# Side-chain choices in a minibinder for a MarR family regulator

The target was a MarR family transcriptional regulator from Halobacteria, possibly a single domain of it: MRAKREYRNRAETEVAVLDALVDRADDGMTVFALRAAAEVDIDELERALEALKEDDLIVVEPGASETVIKPADRVVPEVPTDDEDEQSIGDWLRDRLPF

The starting design was an 86-residue minibinder: SMAVPYIEEFRRETGFSERMYKFLLEFARRDPRAAELVVKRALEKVRRGLASGPSEAAFDAGVELSREEGVDLRALKDAFIKVYLN

Folding the sequences together gives this model.
């Protein structure tokens, strides 16, 4: 699942981070999971997250056992897209990463 | 805890930003032992030329210590969020 089209006119790294967050919007993601899912180095991730936070497109929330990053509600499509056959990278990483 | 002395040494050798300094101090405040281990390992990585920069060294050190010794990374993750996303 991807961010709504009106939020995709941004730097490529920012869109990649948003899309990763939208894909796992219900659970949220840690900084380590985001680094892997968006395929960015940590410095690129820091800059992307700062820009997205500046525009209020991400939020910080309590997760099951730790604080996580989530997309703002308005970024997430209200109706699932027809790309449900795509396996979530976040699901794959959750099974393979201890954190 | 040796966390703060190691953070100071790490900054002297890499010149990392004020934002990253606040992050590492917040990490050390939350979990001094985890911070000591992570920063010590990150400094070793930089000295051996095994990292592209101080942030990568610290995060890679955290991953390694979690896998090798079961070091809890909750404080690192929470400190990052507080300093970079507050």
């Amino acid at each position: 699942m991807r961010a709504k089209r009106e939020y995709r006119n941004r730097a490529e790294t920012e869109v990649a981070v948003l899309d990763a967050l939208v894909d796992r919007a219900d659970d949220g993601m840690t900084v380590f999971a985001l680094r892997a899912a968006a395929e960015v180095d940590i410095d690129e991730l820091e800059r992307a997250l700062e820009a997205l936070k500046e525009d209020d497109l991400i939020v910080v929330e309590p997760g099951a056992s730790e604080t996580v990053i989530k997309p703002a509600d308005r970024v997430v499509p209200e109706v699932p897209t027809d790309d449900e056959d795509e396996q979530s990278i976040g699901d794959w990483l959750r099974d393979r990463l201890p954190f | 805890s040796m966390a703060v002395p190691y953070i100071e040494e790490f900054r002297r050798e890499t010149g990392f930003s004020e934002r990253m300094y606040k992050f590492l101090l917040e990490f050390a405040r939350r979990d001094p032992r985890a911070a000591e281990l992570v920063v010590k390992r990150a400094l070793e990585k930089v000295r051996r030329g095994l990292a592209s920069g101080p942030s990568e060294a610290a995060f890679d050190a955290g991953v390694e210590l979690s896998r090798e010794e079961g070091v809890d990374l909750r404080a690192l993750k929470d400190a990052f969020i507080k300093v970079y996303l507050n």

The site on the target combined hydrophobic residues from helices (Val31, Phe32, Ile42, Leu49) and strands (Val60, Ile69) with the charged Arg35, Asp41, Asp43, Glu46, Glu50 and Glu66. The binder met it mainly through helices 4 and 5.

All structures and binding effects here were computed, and only experiments could confirm them. Each mutation was compared with the baseline, the best design up to that point.

## Trial 1: Arg19→Glu

Arg19, in binder helix 2, formed a salt bridge with target Glu50. Glutamate was modeled in its place, and it appeared to impair binding severely. The variant could not be placed reliably on the target, so its contacts were unknown. Reversing the charge probably turned attraction into repulsion, and the starting design remained the baseline.

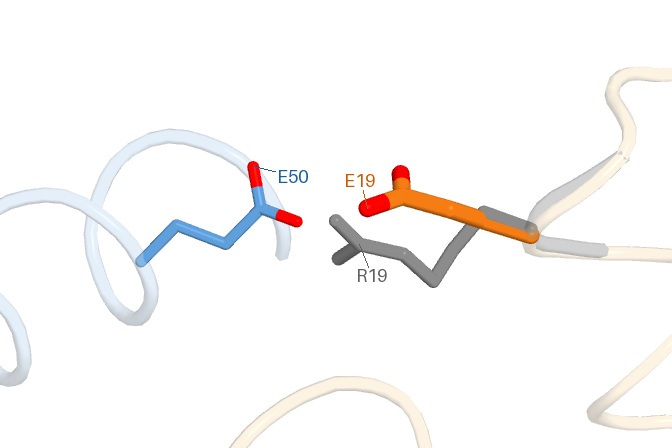
Arg19→Glu is overlaid on the earlier pose, with the old side chain gray, the new one orange and target Glu50 blue. Here and below, any dashes link polar atoms that lie close in one sampled model; the text goes by what most predictions agree on, which may be fewer bonds.

## Trial 2: Glu56→Tyr

Glu56, in binder helix 4, paired with target Arg35 and hydrogen-bonded to the backbone of Ile42, while lying against Ile42 and the like-charged Asp41. Following the change to tyrosine, the complex showed much weaker predicted binding. No dependable binding geometry emerged. A bulky, neutral ring could not preserve the salt bridge and may have fitted poorly, so glutamate stayed.

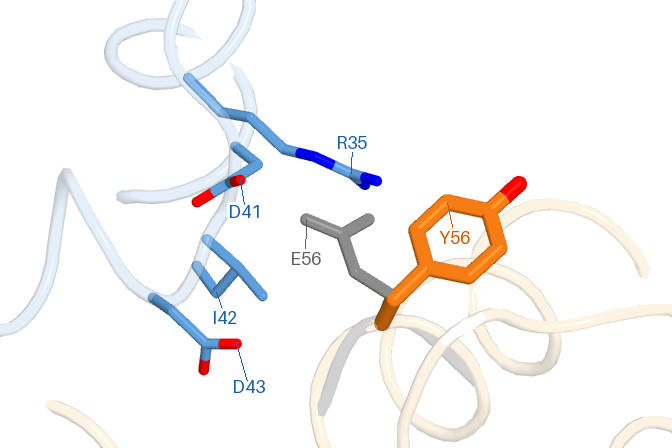
Glu56→Tyr is overlaid on the earlier pose beside target Arg35, Asp41, Ile42 and Asp43.

## Trial 3: Ser55→Leu

Ser55, in binder helix 4, hydrogen-bonded to target Asp43. The predicted effect of leucine on affinity was beneficial. It gave up that bond and rested against target Ile42, suggesting that covering a hydrophobic side chain was worth more than the polar contact. Elsewhere, binder Asp78 gained a hydrogen bond to target Thr67, and binder Phe80 lost contact with target Leu49. Leu55 entered the baseline.

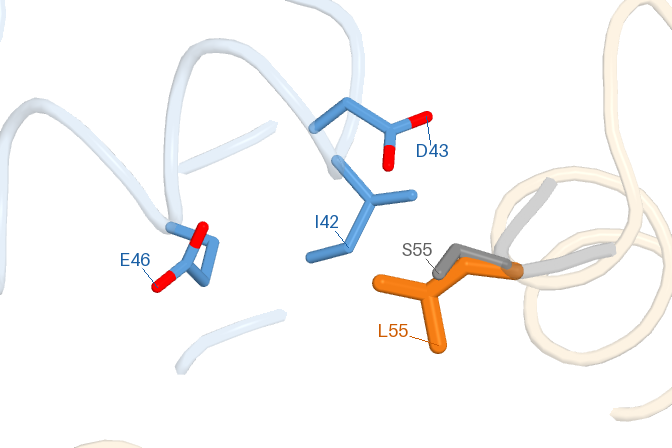
Ser55→Leu is shown with target Ile42, Asp43 and Glu46.

## Trial 4: Leu76→Met

Leu76, in binder helix 5, lay against target Phe32. The computed verdict on methionine was a probable gain in affinity. It touched the same residue, so the contacts alone did not explain the gain, though a longer, more flexible side chain may have fitted the ring better. Met76 was carried forward.

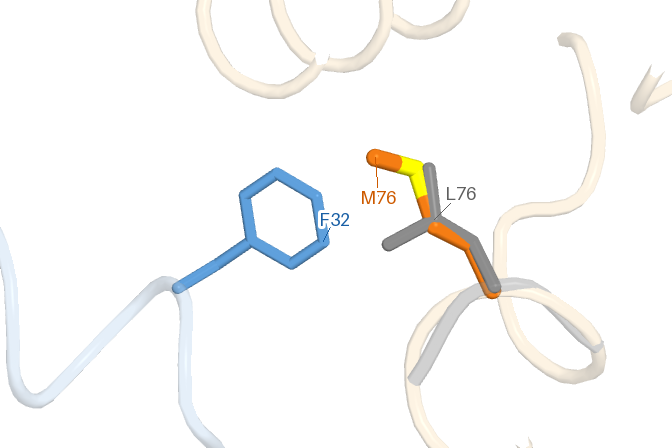
Leu76→Met is shown with target Phe32.

## Trial 5: Lys77→Asn

Lys77, in binder helix 5, touched target Thr30, Phe32 and Glu66, forming a salt bridge with the last. When asparagine was modeled, it appeared to enhance binding greatly. Asn77 lost the salt bridge, kept the Thr30 and Phe32 contacts, and hydrogen-bonded to the target backbone at Val31 and Thr67. Its short amide, able to both donate and accept hydrogen bonds, probably anchored the helix more precisely than a flexible lysine.

Other contacts shifted too. Binder Ile81 reached target Val31, and binder Arg74 settled against target Glu66. Binder Arg74 and Asp78 lost hydrogen bonds to target Ser65 and Thr67, respectively, while binder Glu56 approached the like-charged target Asp43. Asn77 joined the baseline.

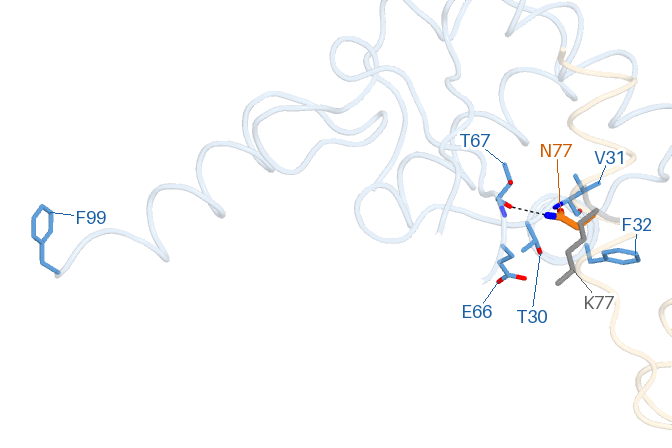
Lys77→Asn is shown with target Thr30, Val31, Phe32, Glu66 and Thr67.

## Trial 6: Ile81→Val

Ile81, in binder helix 5, contacted target Val31, Val60, Thr67 and Ile69. With valine there, the complex showed essentially unchanged predicted binding. The smaller residue kept only Val60 and Thr67, while binder Asp78 gained a hydrogen bond to target Thr67. The lost packing was perhaps minor or compensated. The baseline kept Ile81.

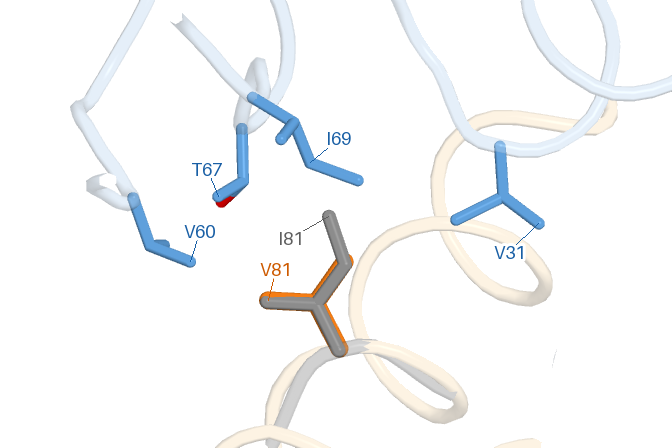
Ile81→Val is shown with target Val31, Val60, Thr67 and Ile69.

## Trial 7: Phe59→Pro

Phe59, in binder helix 4, sat among target Val31, Phe32, Arg35 and Ile42. The prediction for proline was a probable large loss in affinity. It still reached Arg35 and Ile42 but no longer Val31 or Phe32, although binder Asp78 gained a hydrogen bond to target Thr67. Removing the aromatic ring likely uncovered hydrophobic surface, and proline, lacking a backbone NH, may also have disturbed the helix. Phe59 was retained.

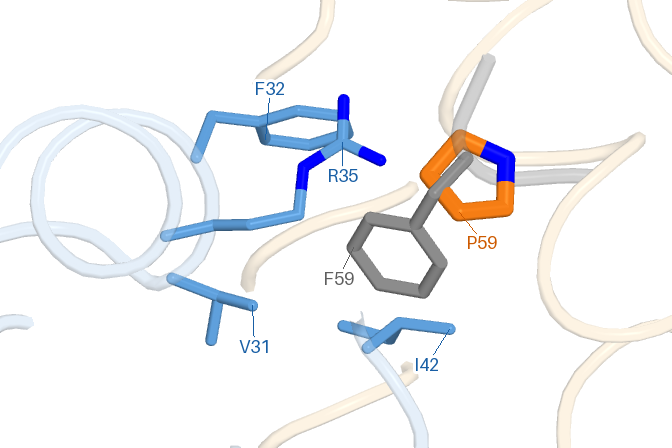
Phe59→Pro is shown with target Val31, Phe32, Arg35 and Ile42.

## Trial 8: Leu73→Met

Leu73, in binder helix 5, touched target Phe32. Methionine was modeled here, and it appeared to leave binding largely unaffected. The Phe32 contact persisted, and Leu73 stayed. The same substitution had helped at binder position 76, so its value probably depended on where it approached the ring.

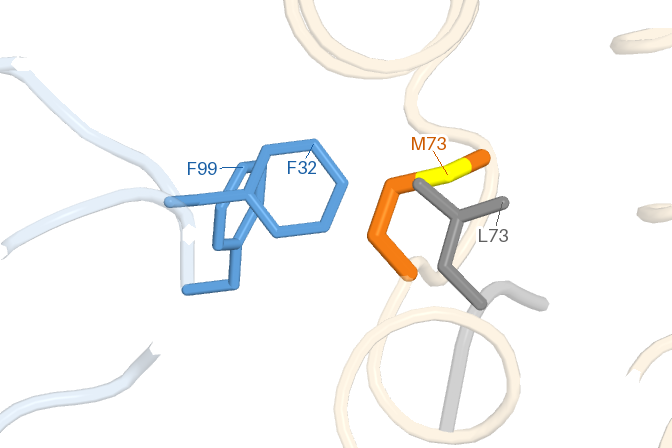
Leu73→Met is shown with target Phe32 and Phe99.

## Trial 9: Asp60→Lys

Asp60, in binder helix 4, formed a salt bridge with target Arg35. Following the switch to lysine, predicted binding was about the same. Lysine only grazed Arg35, and binder Glu56 was no longer close to target Asp43. Either the bridge contributed little or reduced repulsion elsewhere offset its loss. Asp60 remained.

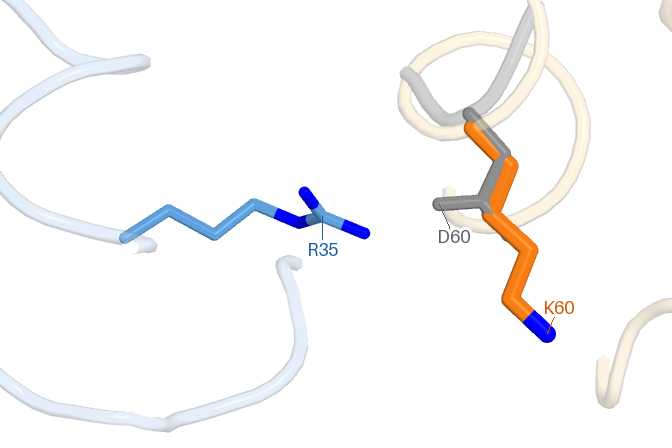
Asp60→Lys is shown with target Arg35.

## Trial 10: Glu8→Val

Glu8, in binder helix 1, had no lasting contact with the target. No real effect on affinity was predicted for valine. It too lacked a steady partner, which probably explained the result, although the backbone of binder Leu85 gained a hydrogen bond to target Lys53. The mutation was not kept.

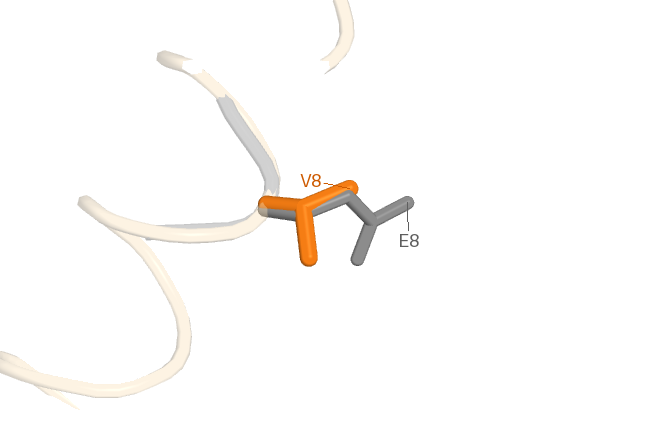
Glu8→Val is shown with no target residue near enough to draw.

## Trial 11: Asp78→Asn

Asp78, in binder helix 5, hydrogen-bonded to the backbone of target Thr67. By the computed estimate, asparagine probably made no real difference. It bonded to the target backbone at both Ser65 and Thr67, and binder Arg74 also bonded to Ser65. Extra hydrogen bonds may have gained little because they replaced bonds to water. The baseline was unchanged.

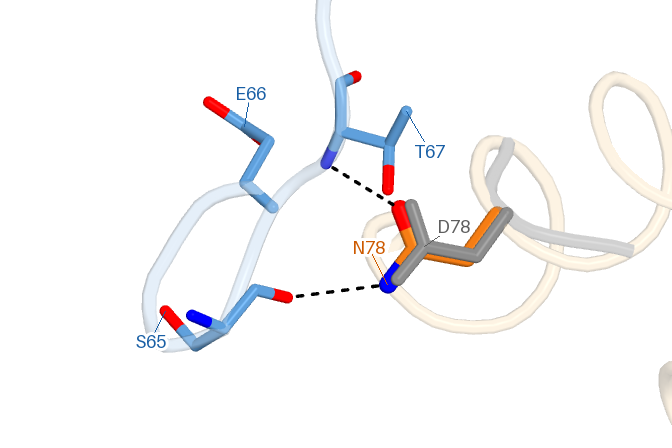
Asp78→Asn is shown with target Ser65, Glu66 and Thr67.

## Trial 12: Asp78→Pro

Binder Asp78, with its bond to the target Thr67 backbone, was next replaced by proline. In the model, this appeared to leave binding about as strong. Proline scarcely reached Thr67, and binder Leu73 and Arg74 lost their packing against target Phe32 and Glu66, respectively. Binder Glu56 also moved clear of target Asp43. The bond at position 78 therefore seemed dispensable, though the contacts did not explain why the helix tolerated proline. Asp78 stayed.

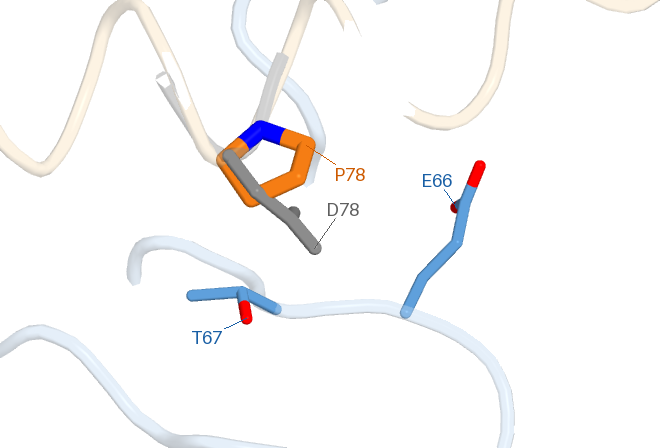
Asp78→Pro is shown with target Glu66 and Thr67.

## Trial 13: Phe59→Tyr

Binder Phe59 covered target Val31, Phe32, Arg35 and Ile42. After mutation to tyrosine, the complex showed little change in predicted binding. All those contacts survived, suggesting that the ring did the work and the hydroxyl was merely tolerated. The backbone of binder Leu85 also bonded to target Lys53, and binder Glu56 drew away from target Asp43. The baseline kept Phe59.

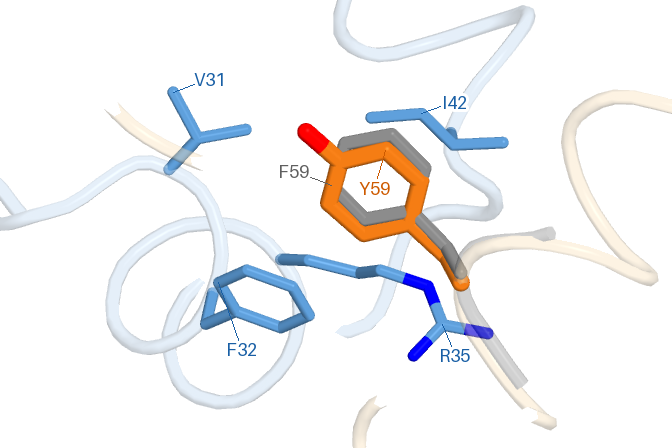
Phe59→Tyr is shown with target Val31, Phe32, Arg35 and Ile42.

## Trial 14: Arg74→Thr

Arg74, in binder helix 5, lay along the target loop residues Ser65 and Glu66. The computed effect of threonine on affinity was negligible. It touched only Glu66, while binder Asp78 gained a hydrogen bond to target Thr67. A long, positive side chain seemed unnecessary here, but with no gain from replacing it, Arg74 remained.

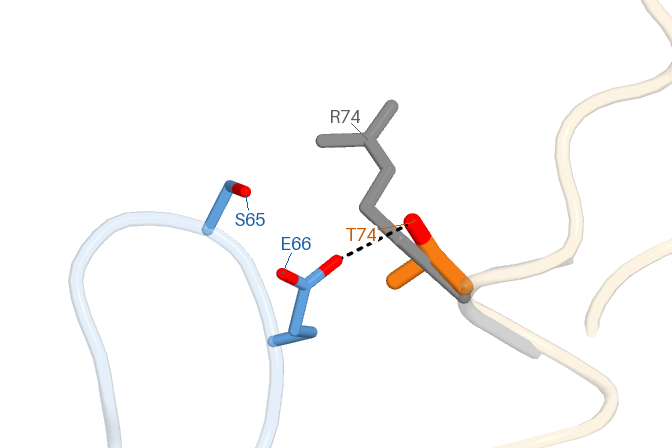
Arg74→Thr is shown with target Ser65 and Glu66.

## Trial 15: Leu50→Glu

Leu50, in a binder loop, made no persistent target contact. The prediction for glutamate was probably no real difference in affinity. It likewise stayed off the interface, where its charge presumably mattered little, and it was not adopted.

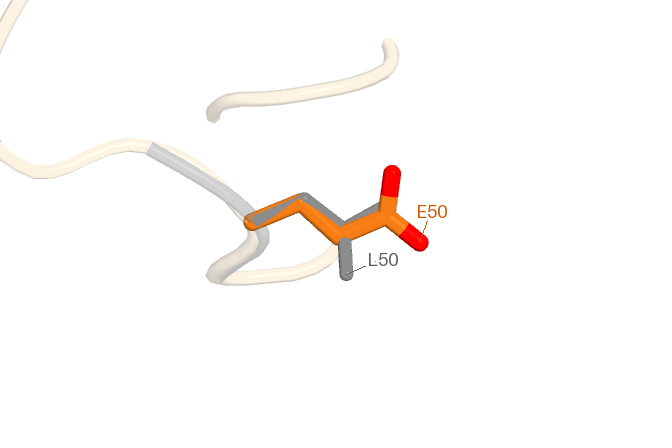
Binder Leu50→Glu is shown with no target residue within drawing range.

## Trial 16: Asp78→Glu

Binder Asp78 bonded to the backbone of target Thr67. The longer glutamate was modeled, and it appeared to leave binding much as before. It kept that bond, added another to the Thr67 side chain and packed against that residue. Meanwhile, binder Arg74 and Ile81 lost packing against target Glu66 and Ile69, respectively. As with asparagine and proline, position 78 seemed to have little influence, and aspartate stayed.

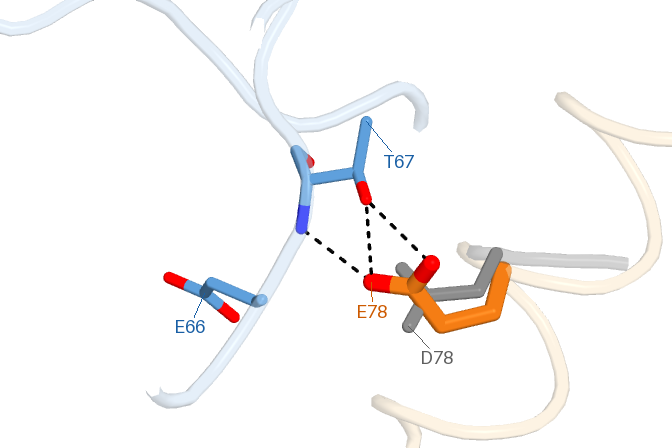
Asp78→Glu is shown with target Glu66 and Thr67.

## Trial 17: Leu55→Val

Binder Leu55 rested against target Ile42. Following the change to valine, the complex showed similar predicted binding. Valine preserved the contact, so hydrophobic character probably mattered more than exact size. Leu55 was retained.

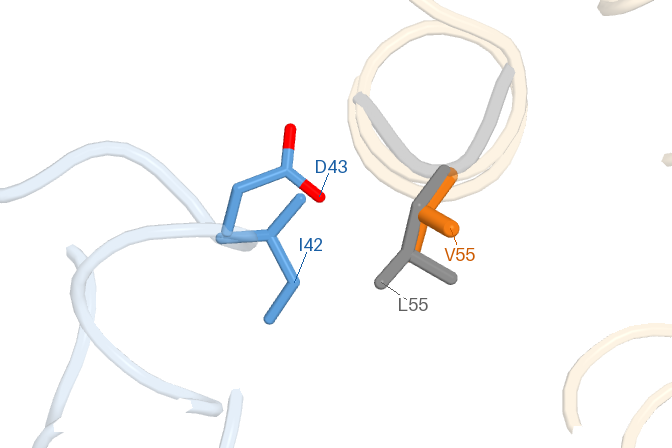
Leu55→Val is shown with target Ile42 and Asp43.

## What the target wants from a binder

The best design carried Ser55→Leu, Leu76→Met and Lys77→Asn. Its interface was modeled with confidence, and its predicted binding was far better than that of the start.

Its sequence was: SMAVPYIEEFRRETGFSERMYKFLLEFARRDPRAAELVVKRALEKVRRGLASGPLEAAFDAGVELSREEGVDLRAMNDAFIKVYLN

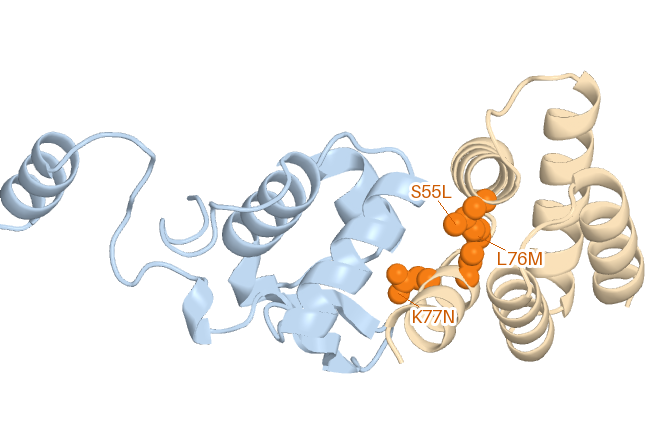
The final complex is shown with the target pale blue, the binder pale orange and the side chains that differ from the start as orange spheres.

The predictions favored hydrophobic cover for target Val31, Phe32 and Ile42. On the binder, this meant an aromatic ring at position 59, leucine or valine at 55, methionine at 76, and leucine or methionine at 73. Isoleucine or valine at 81 extended that cover to the target's strands. Binder Val63, Phe80, Tyr84 and Leu85 also lined the interface but were never varied.

Among the binder's polar residues, the predictions strongly favored asparagine at 77, where it could bond to the target backbone. They also favored keeping Arg19 and Glu56, although each faced only one alternative. In the final model, Arg19 paired with target Glu46 instead of Glu50, and Glu56 lay against target Asp41 and Ile42 without its original salt bridge.

The changes to avoid, by these predictions, were glutamate at binder position 19, tyrosine at 56 and proline at 59. The substitutions tried at 8, 50, 60, 74 and 78 made little difference, even when they added hydrogen bonds.